# An antibody Fv against the archaeal DNA-binding protein MK1619

Target, MK1619: MTDPELERIRRKKIMELQRKLEESQEKKVEEEREKKALEEAQRRAMLRRILTPEARERLARVRLARPQLAQAVENYLLQLAQTGQLKEKIDEDQLKRILKQVSDATRKEYRIRFKRK

Starting Fv: VH: EVQLVESGGGLVQPGGSLRLSCAASGFAFSLHEMNWVRQAPGKGLEWVGEIAPTLLGGTTHYAESVKGRFTISRDDSKNSLYLQMNSLKTEDTAVYYCARLNFLGEILNGEDGKGPPWGQGTTVTVSS VL: DIVMTQTPLSLSVTPGQPASISCKSSQSLDPGSEFISLNWVLQKPGQSPQRLIYEVSKRFSGVPDRFSGSGSGTDFTLKISRVEAEDVGVYYCMQQEGLPTFGQGTKLEIK

Here is the predicted structure of the unmutated complex.
């Protein structure tokens, strides 16, 4: 049972398995970072194609002041683009309306949270 | 063609429950805030409640007259809106409409210019 | 809740003549933005409601240009420049600055 050579072999195998697990986890993390970077680039490219320059400029200002609202609007616009129903680029006036409606939905959610306190 | 079709109305006793359904077609249902609006016999329109798009949190709000008794839900996979009505009162007697009350869909989806569809309504009668 | 008050509650108009409907809110409909969520809805006899006007003055597609909306603050108006037989029904104003609320309705009839 207490064969010193057998115990040494087991320790080596455990250390090898631990190293392989760590390498596999590091590789998965790196792949996930690359996937996220590609997805973000695709999101930015799509937003550029569906928004006029003036609308993009307004959204950029909103992102500085209210980043959660900007993110919600961007997600909504990308879902809308996936439907294939956009006929033309969204101009600044249309973006203002979208910002108002998304802000109203988000503010209602925040109001509910504040009321609990 | 954009359509909203309500169903599930009927006669119930006070204190009873009823579930209304609204089948949506011809538009991207999941991207729209949806509303229930009712009209008592011989009376005007009364907003009942709303549910936001799931992407925006799916948050619900209700008129004070129905809060705590009515629950709005949606199933985007079935393009369906629901109204669960509990503890029904005689004053809940009305035609119930499924409606889009905002213009976001028309701006973003390029929908036909007849305005957002209201359904045909379904009648709920609460009587002993 | 924001209360919407319409006047008149009933209107009888000779065909070809103008009509005007007032809608007053219990609070200013100032959204802090340039867009006021004040809408007009028509319910024709035996039909479901249909939208006419959004953002105070903007017609939905397919709405005749004889319909016009105006107003600000607490005072809003729907005008029909020349009433036609197809315009009969009940007109409601509705706000969405807070939780949605409707006016009582104005019944339009032809003399």
């Amino acid at each position: 049972m207490t064969d010193p050579e057998l115990e040494r072999i087991r320790r080596k195998k455990i250390m090898e398995l631990q190293r392989k697990l760590e390498e596999s986890q590091e590789k998965k993390v790196e792949e996930e970072r690359e996937k996220k970077a590609l997805e973000e680039a695709q999101r930015r490219a799509m937003l550029r194609r569906i928004l006029t320059p003036e609308a993009r400029e307004r959204l950029a200002r909103v992102r500085l002041a209210r980043p959660q609202l900007a993110q919600a609007v961007e997600n909504y616009l990308l879902q809308l683009a996936q439907t294939g129903q956009l006929k033309e680029k969204i101009d600044e006036d249309q973006l203002k309306r979208i910002l108002k409606q998304v802000s109203d939905a988000t503010r209602k959610e925040y109001r509910i949270r504040f009321k609990r306190k | 063609e954009v359509q909203l079709v309500e169903s599930g109305g009927g006669l119930v006793q006070p204190g009873g429950s009823l579930r209304l359904s609204c089948a949506a077609s011809g538009f991207a249902f999941s991207l729209h805030e949806m509303n229930w609006v009712r009209q008592a016999p011989g009376k005007g329109l009364e907003w009942v409640g709303e549910i936001a798009p799931t992407l925006l949190g799916g948050t619900t709000h209700y008129a004070e007259s129905v809060k705590g008794r009515f629950t709005i839900s949606r199933d985007d996979s079935k393009n369906s809106l629901y109204l669960q009505m509990n503890s029904l009162k005689t004053e809940d007697t009305a035609v119930y409409y499924c409606a889009r009350l905002n213009f976001l869909g028309e701006i973003l989806n390029g929908e036909d210019g007849k305005g957002p569809p209201w359904g045909q309504g379904t009648t709920v009668t609460v009587s002993s | 809740d924001i209360v919407m008050t319409q006047t008149p509650l009933s209107l009888s108009v000779t065909p070809g003549q103008p009509a005007s409907i007032s809608c007053k809110s219990s609070q200013s409909l100032d959204p802090g933005s340039e867009f006021i969520s004040l809408n007009w809805v028509l319910q024709k006899p035996g039909q479901s409601p249909q939208r006419l006007i959004y953002e105070v003055s903007k017609r939905f597609s397919g709405v005749p240009d004889r319909f016009s909306g105006s107003g600000s603050g607490t005072d809003f108006t729907l005008k029909i420049s020349r009433v036609e037989a197809e315009d009969v029904g009940v007109y409601y104003c509705m706000q969405q600055e807070g939780l949605p609320t409707f006016g009582q309705g104005t019944k339009l009839e032809i003399k």

The site is largely helical. The heavy chain covers a mostly nonpolar patch around target Y76, L80, I98 and V102, while the light chain meets the basic target residues K96, R97 and K100.

Antibody residues are labelled heavy or light and numbered sequentially along each chain; unlabelled residues belong to the target. All structures and binding changes here are computational predictions, not observations.

## CDR-H3 and its light-chain neighbours

The first variant is heavy F103I/light P31Q. The phenylalanine, in CDR-H3, rests against R97, and the proline, in CDR-L1, grazes K100. Computed binding goes up sharply, and this variant becomes the template, the best design so far and the base for further substitutions. The isoleucine only brushes Q101 and the glutamine R111, while light E34 no longer sits near the like-charged D93. Reduced repulsion may help, but these contacts hardly explain so large a gain.

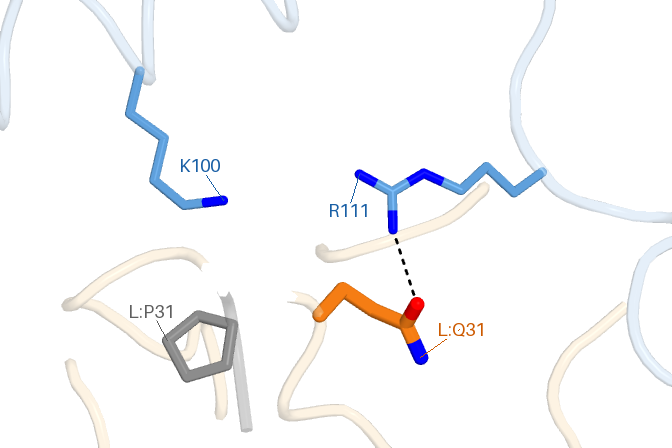
Light P31Q near target K100 and R111, with the old side chain gray, the new one orange and target residues blue. The close-ups each come from a single predicted structure, whose polar contacts are dashed; only those that persist from model to model count as bonds in the text.

Heavy L108H replaces a leucine lying against L80. It is predicted to boost binding and joins the template. The histidine keeps L80 and adds Q85 and L86, while the backbone of heavy G105 gains a hydrogen bond to Y76. A compact polar ring may suit this border between nonpolar and polar surface.

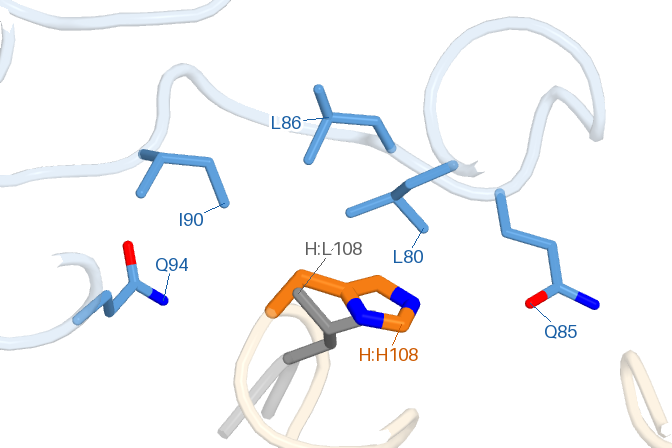
Heavy L108H with target L80, Q85 and L86.

Heavy N109F/light L99G changes residues that skim Q85 and Y110, respectively. The variant ranks far lower than the template. The phenylalanine settles against L80 and Q85 and the glycine still skims Y110, but the Fv shifts and heavy G105 loses its bond to Y76. That disturbance may outweigh the added packing.

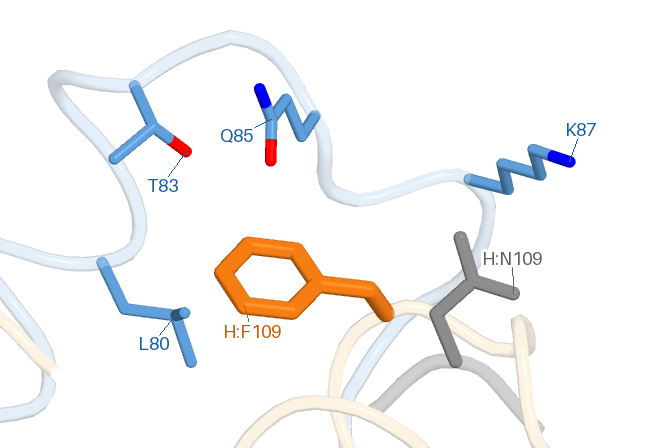
Heavy N109F with target L80, T83 and Q85.

In heavy L104I/light S28D, the original leucine contacts Y76 and Q101, and the serine just reaches I112. By the model, this variant is much less likely to bind. The isoleucine adds I98 and the aspartate brushes F114, yet heavy I103, G105 and I107 each lose a contact. Branching close to the backbone possibly distorts CDR-H3.

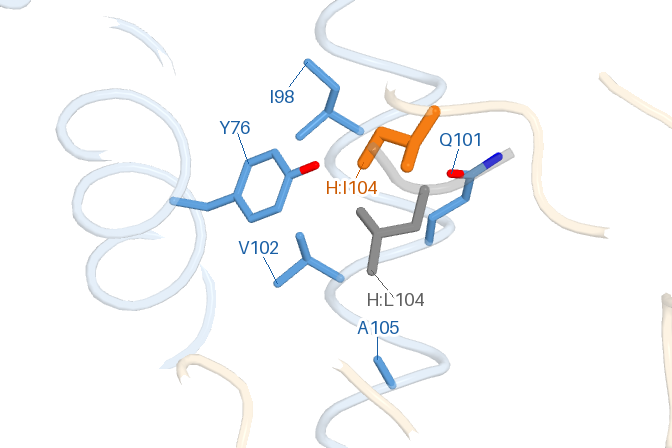
Heavy L104I with target Y76, I98 and Q101.

Heavy G105L/light S37G replaces the glycine bonded to Y76 and a serine lightly touching K100, Q101 and D104. Computed binding drops steeply. The leucine leans on Y76 and Q101 without the backbone bond, light G37 holds no steady contact, and the Fv moves. There may be too little room for a side chain at heavy 105.

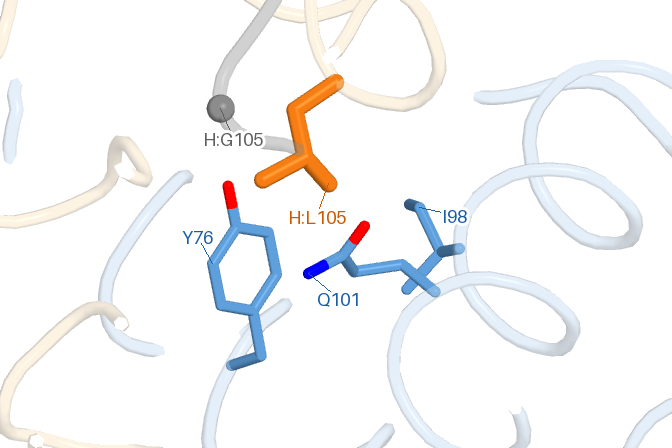
Heavy G105L with target Y76, I98 and Q101.

## The L80 patch and the basic helix

Heavy H108L/light K58N removes the histidine from L80, Q85 and L86, along with a lysine near the like-charged R97. The pair is predicted to be very harmful. In a shifted pose, the leucine touches L80 and I90, the asparagine makes no lasting contact, and the heavy G105 bond disappears. Any relief of repulsion seems too small to offset these changes.

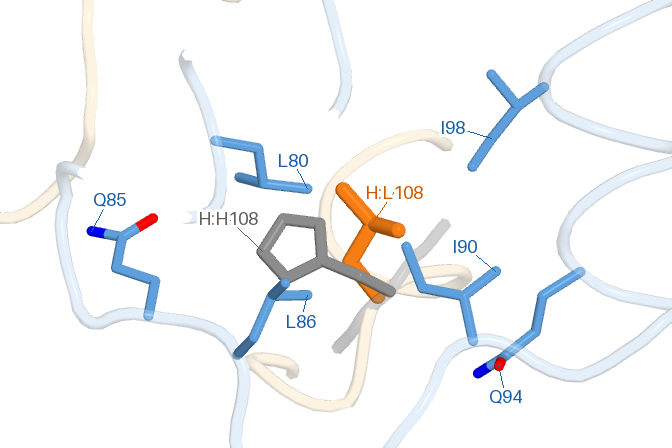
Heavy H108L with target L80, Q85, L86 and I90.

Heavy H108Y/light E97R changes the same histidine and a CDR-L3 glutamate that forms a salt bridge with K100. This variant ranks far lower. The tyrosine keeps the histidine's partners, adds I90 and hydrogen-bonds to Q85, but the salt bridge and the heavy G105 bond are gone. Reversing a charge beside a basic helix is a plausible cost.

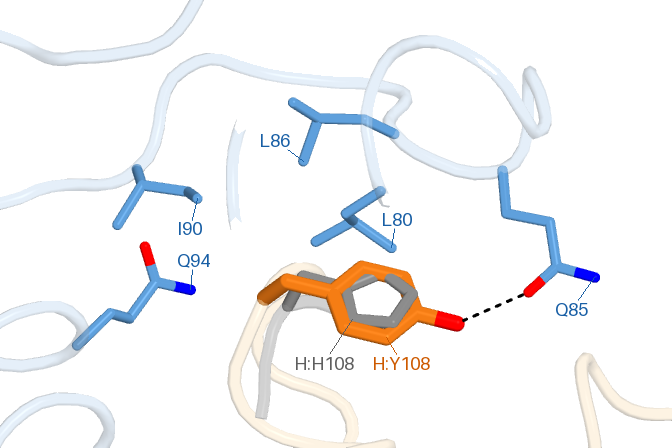
Heavy H108Y with target L80, Q85, L86 and I90.

Heavy I107P alters an isoleucine that lies along Q94, R97, I98 and Q101, its backbone hydrogen-bonded to Q94. The substitution is predicted to diminish binding greatly. No reliable pose emerges, so the new contacts are unknown. Proline restricts the backbone and lacks an amide hydrogen, and either property could disrupt this part of the loop.

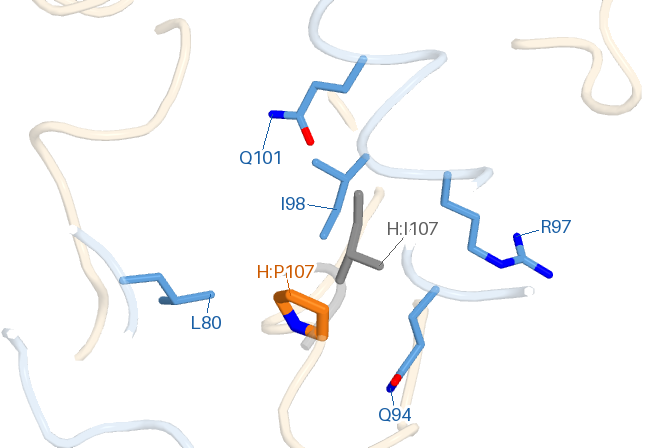
Heavy I107P with target Q94, R97, I98 and Q101.

## The light chain and the target's tail

Light F35Y/G98I changes a phenylalanine spanning K96, R97 and K100, and a glycine grazing Y110 and I112. Computed binding goes down. The tyrosine adds a hydrogen bond to D93; the isoleucine makes a backbone bond to K108 and meets R111, I112 and K115. However, the Fv shifts, and heavy L31 and L56 lose interactions with Y76, which may matter more than those gains.

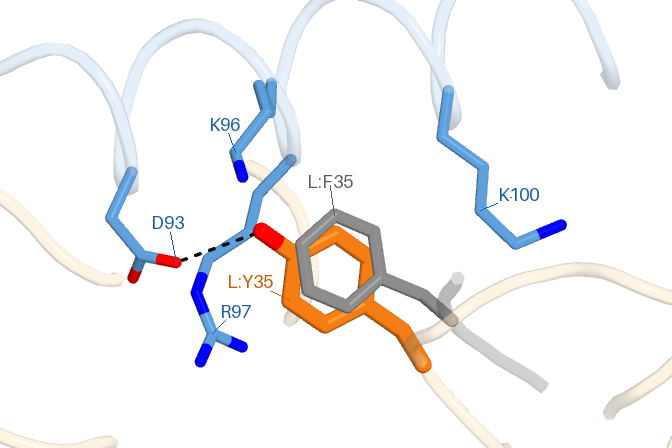
Light F35Y with target D93, K96, R97 and K100.

Light S28F enlarges a serine in marginal contact with I112. It is predicted to be harmless, with no real gain, so the template stays. The phenylalanine reaches R116, near the target's end, where the chain may be too mobile for packing to count.

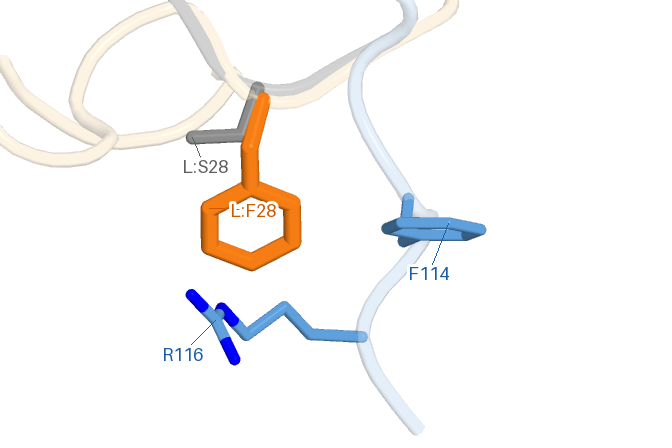
Light S28F with target F114 and R116.

## Around Y76

Heavy L56Y replaces a CDR-H2 leucine nestled among A72, Y76, V102 and T106. The model makes this variant much less likely to bind. The tyrosine touches Y76, V102 and A105, but the pose changes, and heavy L31 and L104 lose interactions with Y76. The ring is probably too bulky here.

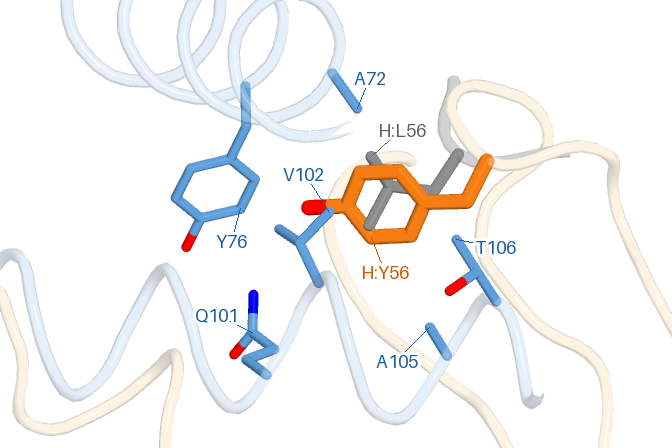
Heavy L56Y with target A72, Y76, V102, A105 and T106.

Heavy G105F/light K58D revisits the glycine bonded to Y76 and the lysine near R97. Predicted binding falls sharply. The aspartate forms a salt bridge with R97 and the phenylalanine rests on Y76, but the backbone bond is lost and the Fv moves. As with leucine, bulk at heavy 105 is the suspect, although neither variant isolates it.

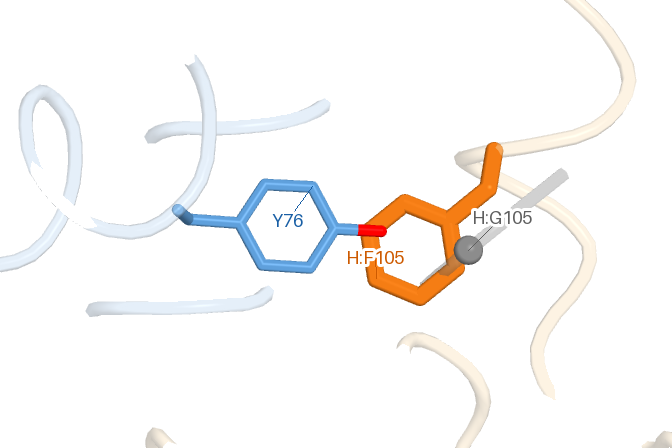
Heavy G105F with target Y76.

## CDR-H3 and the light loops beside it

Heavy H108Y, now alone, replaces the histidine against L80, Q85 and L86. It ranks lower than the template. The tyrosine contacts L80, L86 and I90 but not Q85, suggesting that histidine's size and polarity fit better than tyrosine's or leucine's. The loss is milder than for heavy H108Y/light E97R, implying that the charge reversal carries its own cost.

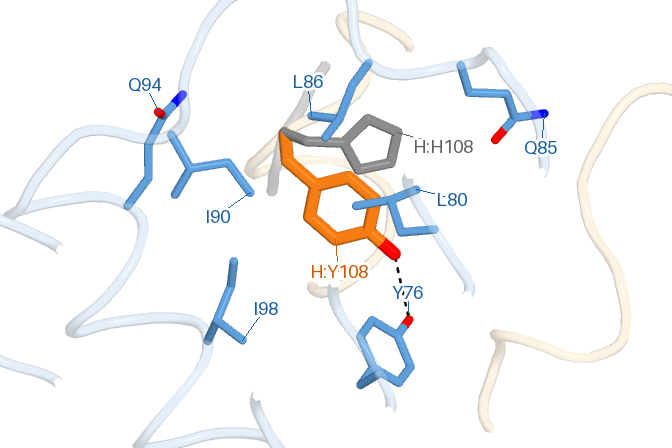
Heavy H108Y with target Y76, L80, Q85, L86 and I90.

Heavy I107V/N109E trims the isoleucine along Q94, R97, I98 and Q101, and puts a charge where asparagine skims Q85. Together they are predicted to be strongly harmful. The valine retains only Q94, including the backbone bond, the glutamate brushes Q85 and K87, and the heavy G105 bond breaks. Lost packing is a likely cause, though the glutamate may contribute.

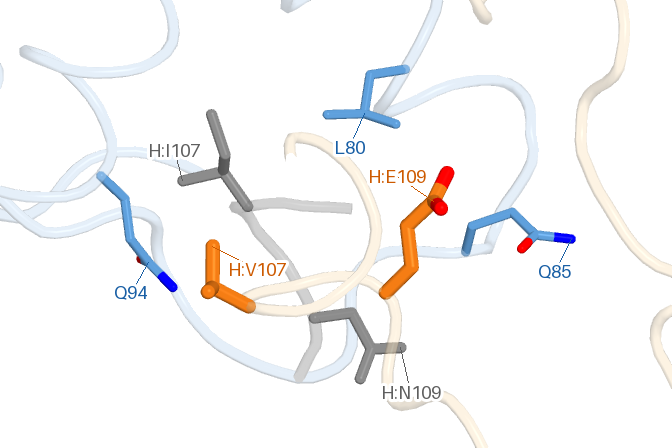
Heavy I107V/N109E with target L80, Q85 and Q94, the old binder overlaid on the new pose.

Heavy I103F restores the starting residue where isoleucine now sits against Q101. Computed binding goes down by a wide margin. The phenylalanine scarcely reaches Q101, heavy I107 loses its bond to Q94, and heavy H108 leaves L86. This single substitution shows that the isoleucine matters in the template, perhaps by positioning the rest of CDR-H3.

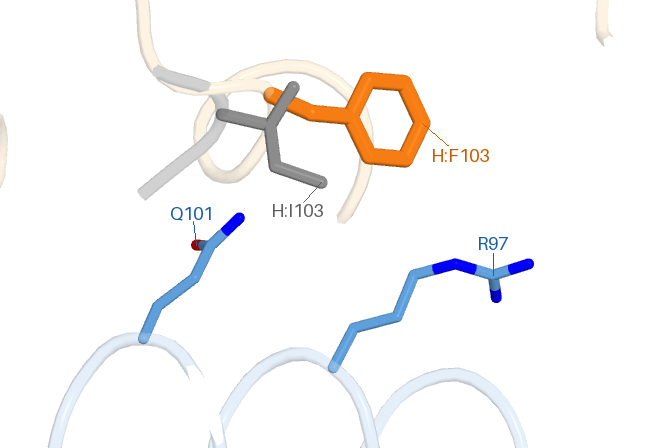
Heavy I103F with target R97 and Q101.

Light Q31P/E97Q changes a glutamine now resting on I112 and the glutamate paired with K100. The variant ranks far lower. The proline grazes F114, light Q97 only skims K100 and Y110, and the shifted pose lacks the heavy G105 bond. Losing the salt bridge probably hurts, as with light E97R, but the proline's share cannot be separated.

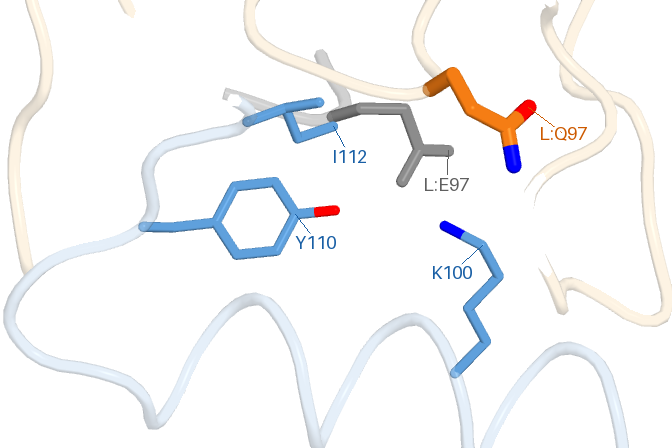
Light E97Q with target K100, Y110 and I112.

## The whole interface

The best design carries heavy F103I/L108H and light P31Q. It ranks far higher than the start, and its interface is confidently predicted.

Final Fv: VH: EVQLVESGGGLVQPGGSLRLSCAASGFAFSLHEMNWVRQAPGKGLEWVGEIAPTLLGGTTHYAESVKGRFTISRDDSKNSLYLQMNSLKTEDTAVYYCARLNILGEIHNGEDGKGPPWGQGTTVTVSS VL: DIVMTQTPLSLSVTPGQPASISCKSSQSLDQGSEFISLNWVLQKPGQSPQRLIYEVSKRFSGVPDRFSGSGSGTDFTLKISRVEAEDVGVYYCMQQEGLPTFGQGTKLEIK

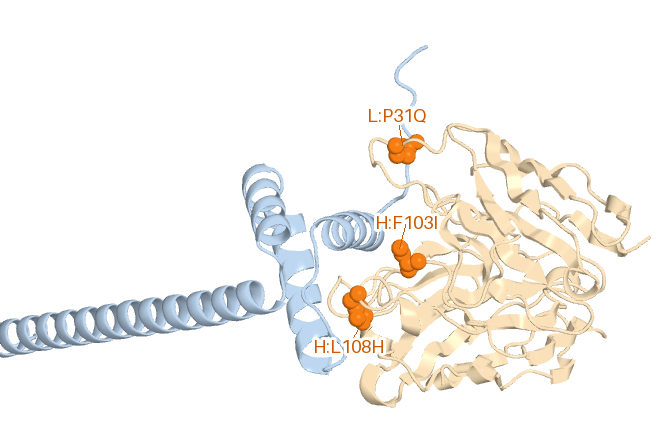
The final complex, with the target pale blue, the binder pale orange and side chains differing from the start as orange spheres.

The predictions favor aliphatic side chains around Y76, supplied by heavy L31, L55, L56 and L104. In CDR-H3 they favor isoleucine at heavy 103, glycine at heavy 105 for a close backbone approach to Y76, isoleucine at heavy 107 along the helix from Q94 to Q101, and histidine at heavy 108 beside L80 and Q85. The basic helix appears to want acidic partners: light E34, E55 and E97 pair with K96, R97 and K100, respectively, while the ring of light F35 lies across them.

The model argues against aromatic bulk at heavy 56 and 103, tyrosine at heavy 108 and proline at heavy 107. Paired substitutions also caution against filling heavy 105 or removing the negative charge at light 97. Extra contacts, including those to the target's tail, tend not to improve predicted binding when the fit around Y76 is disturbed.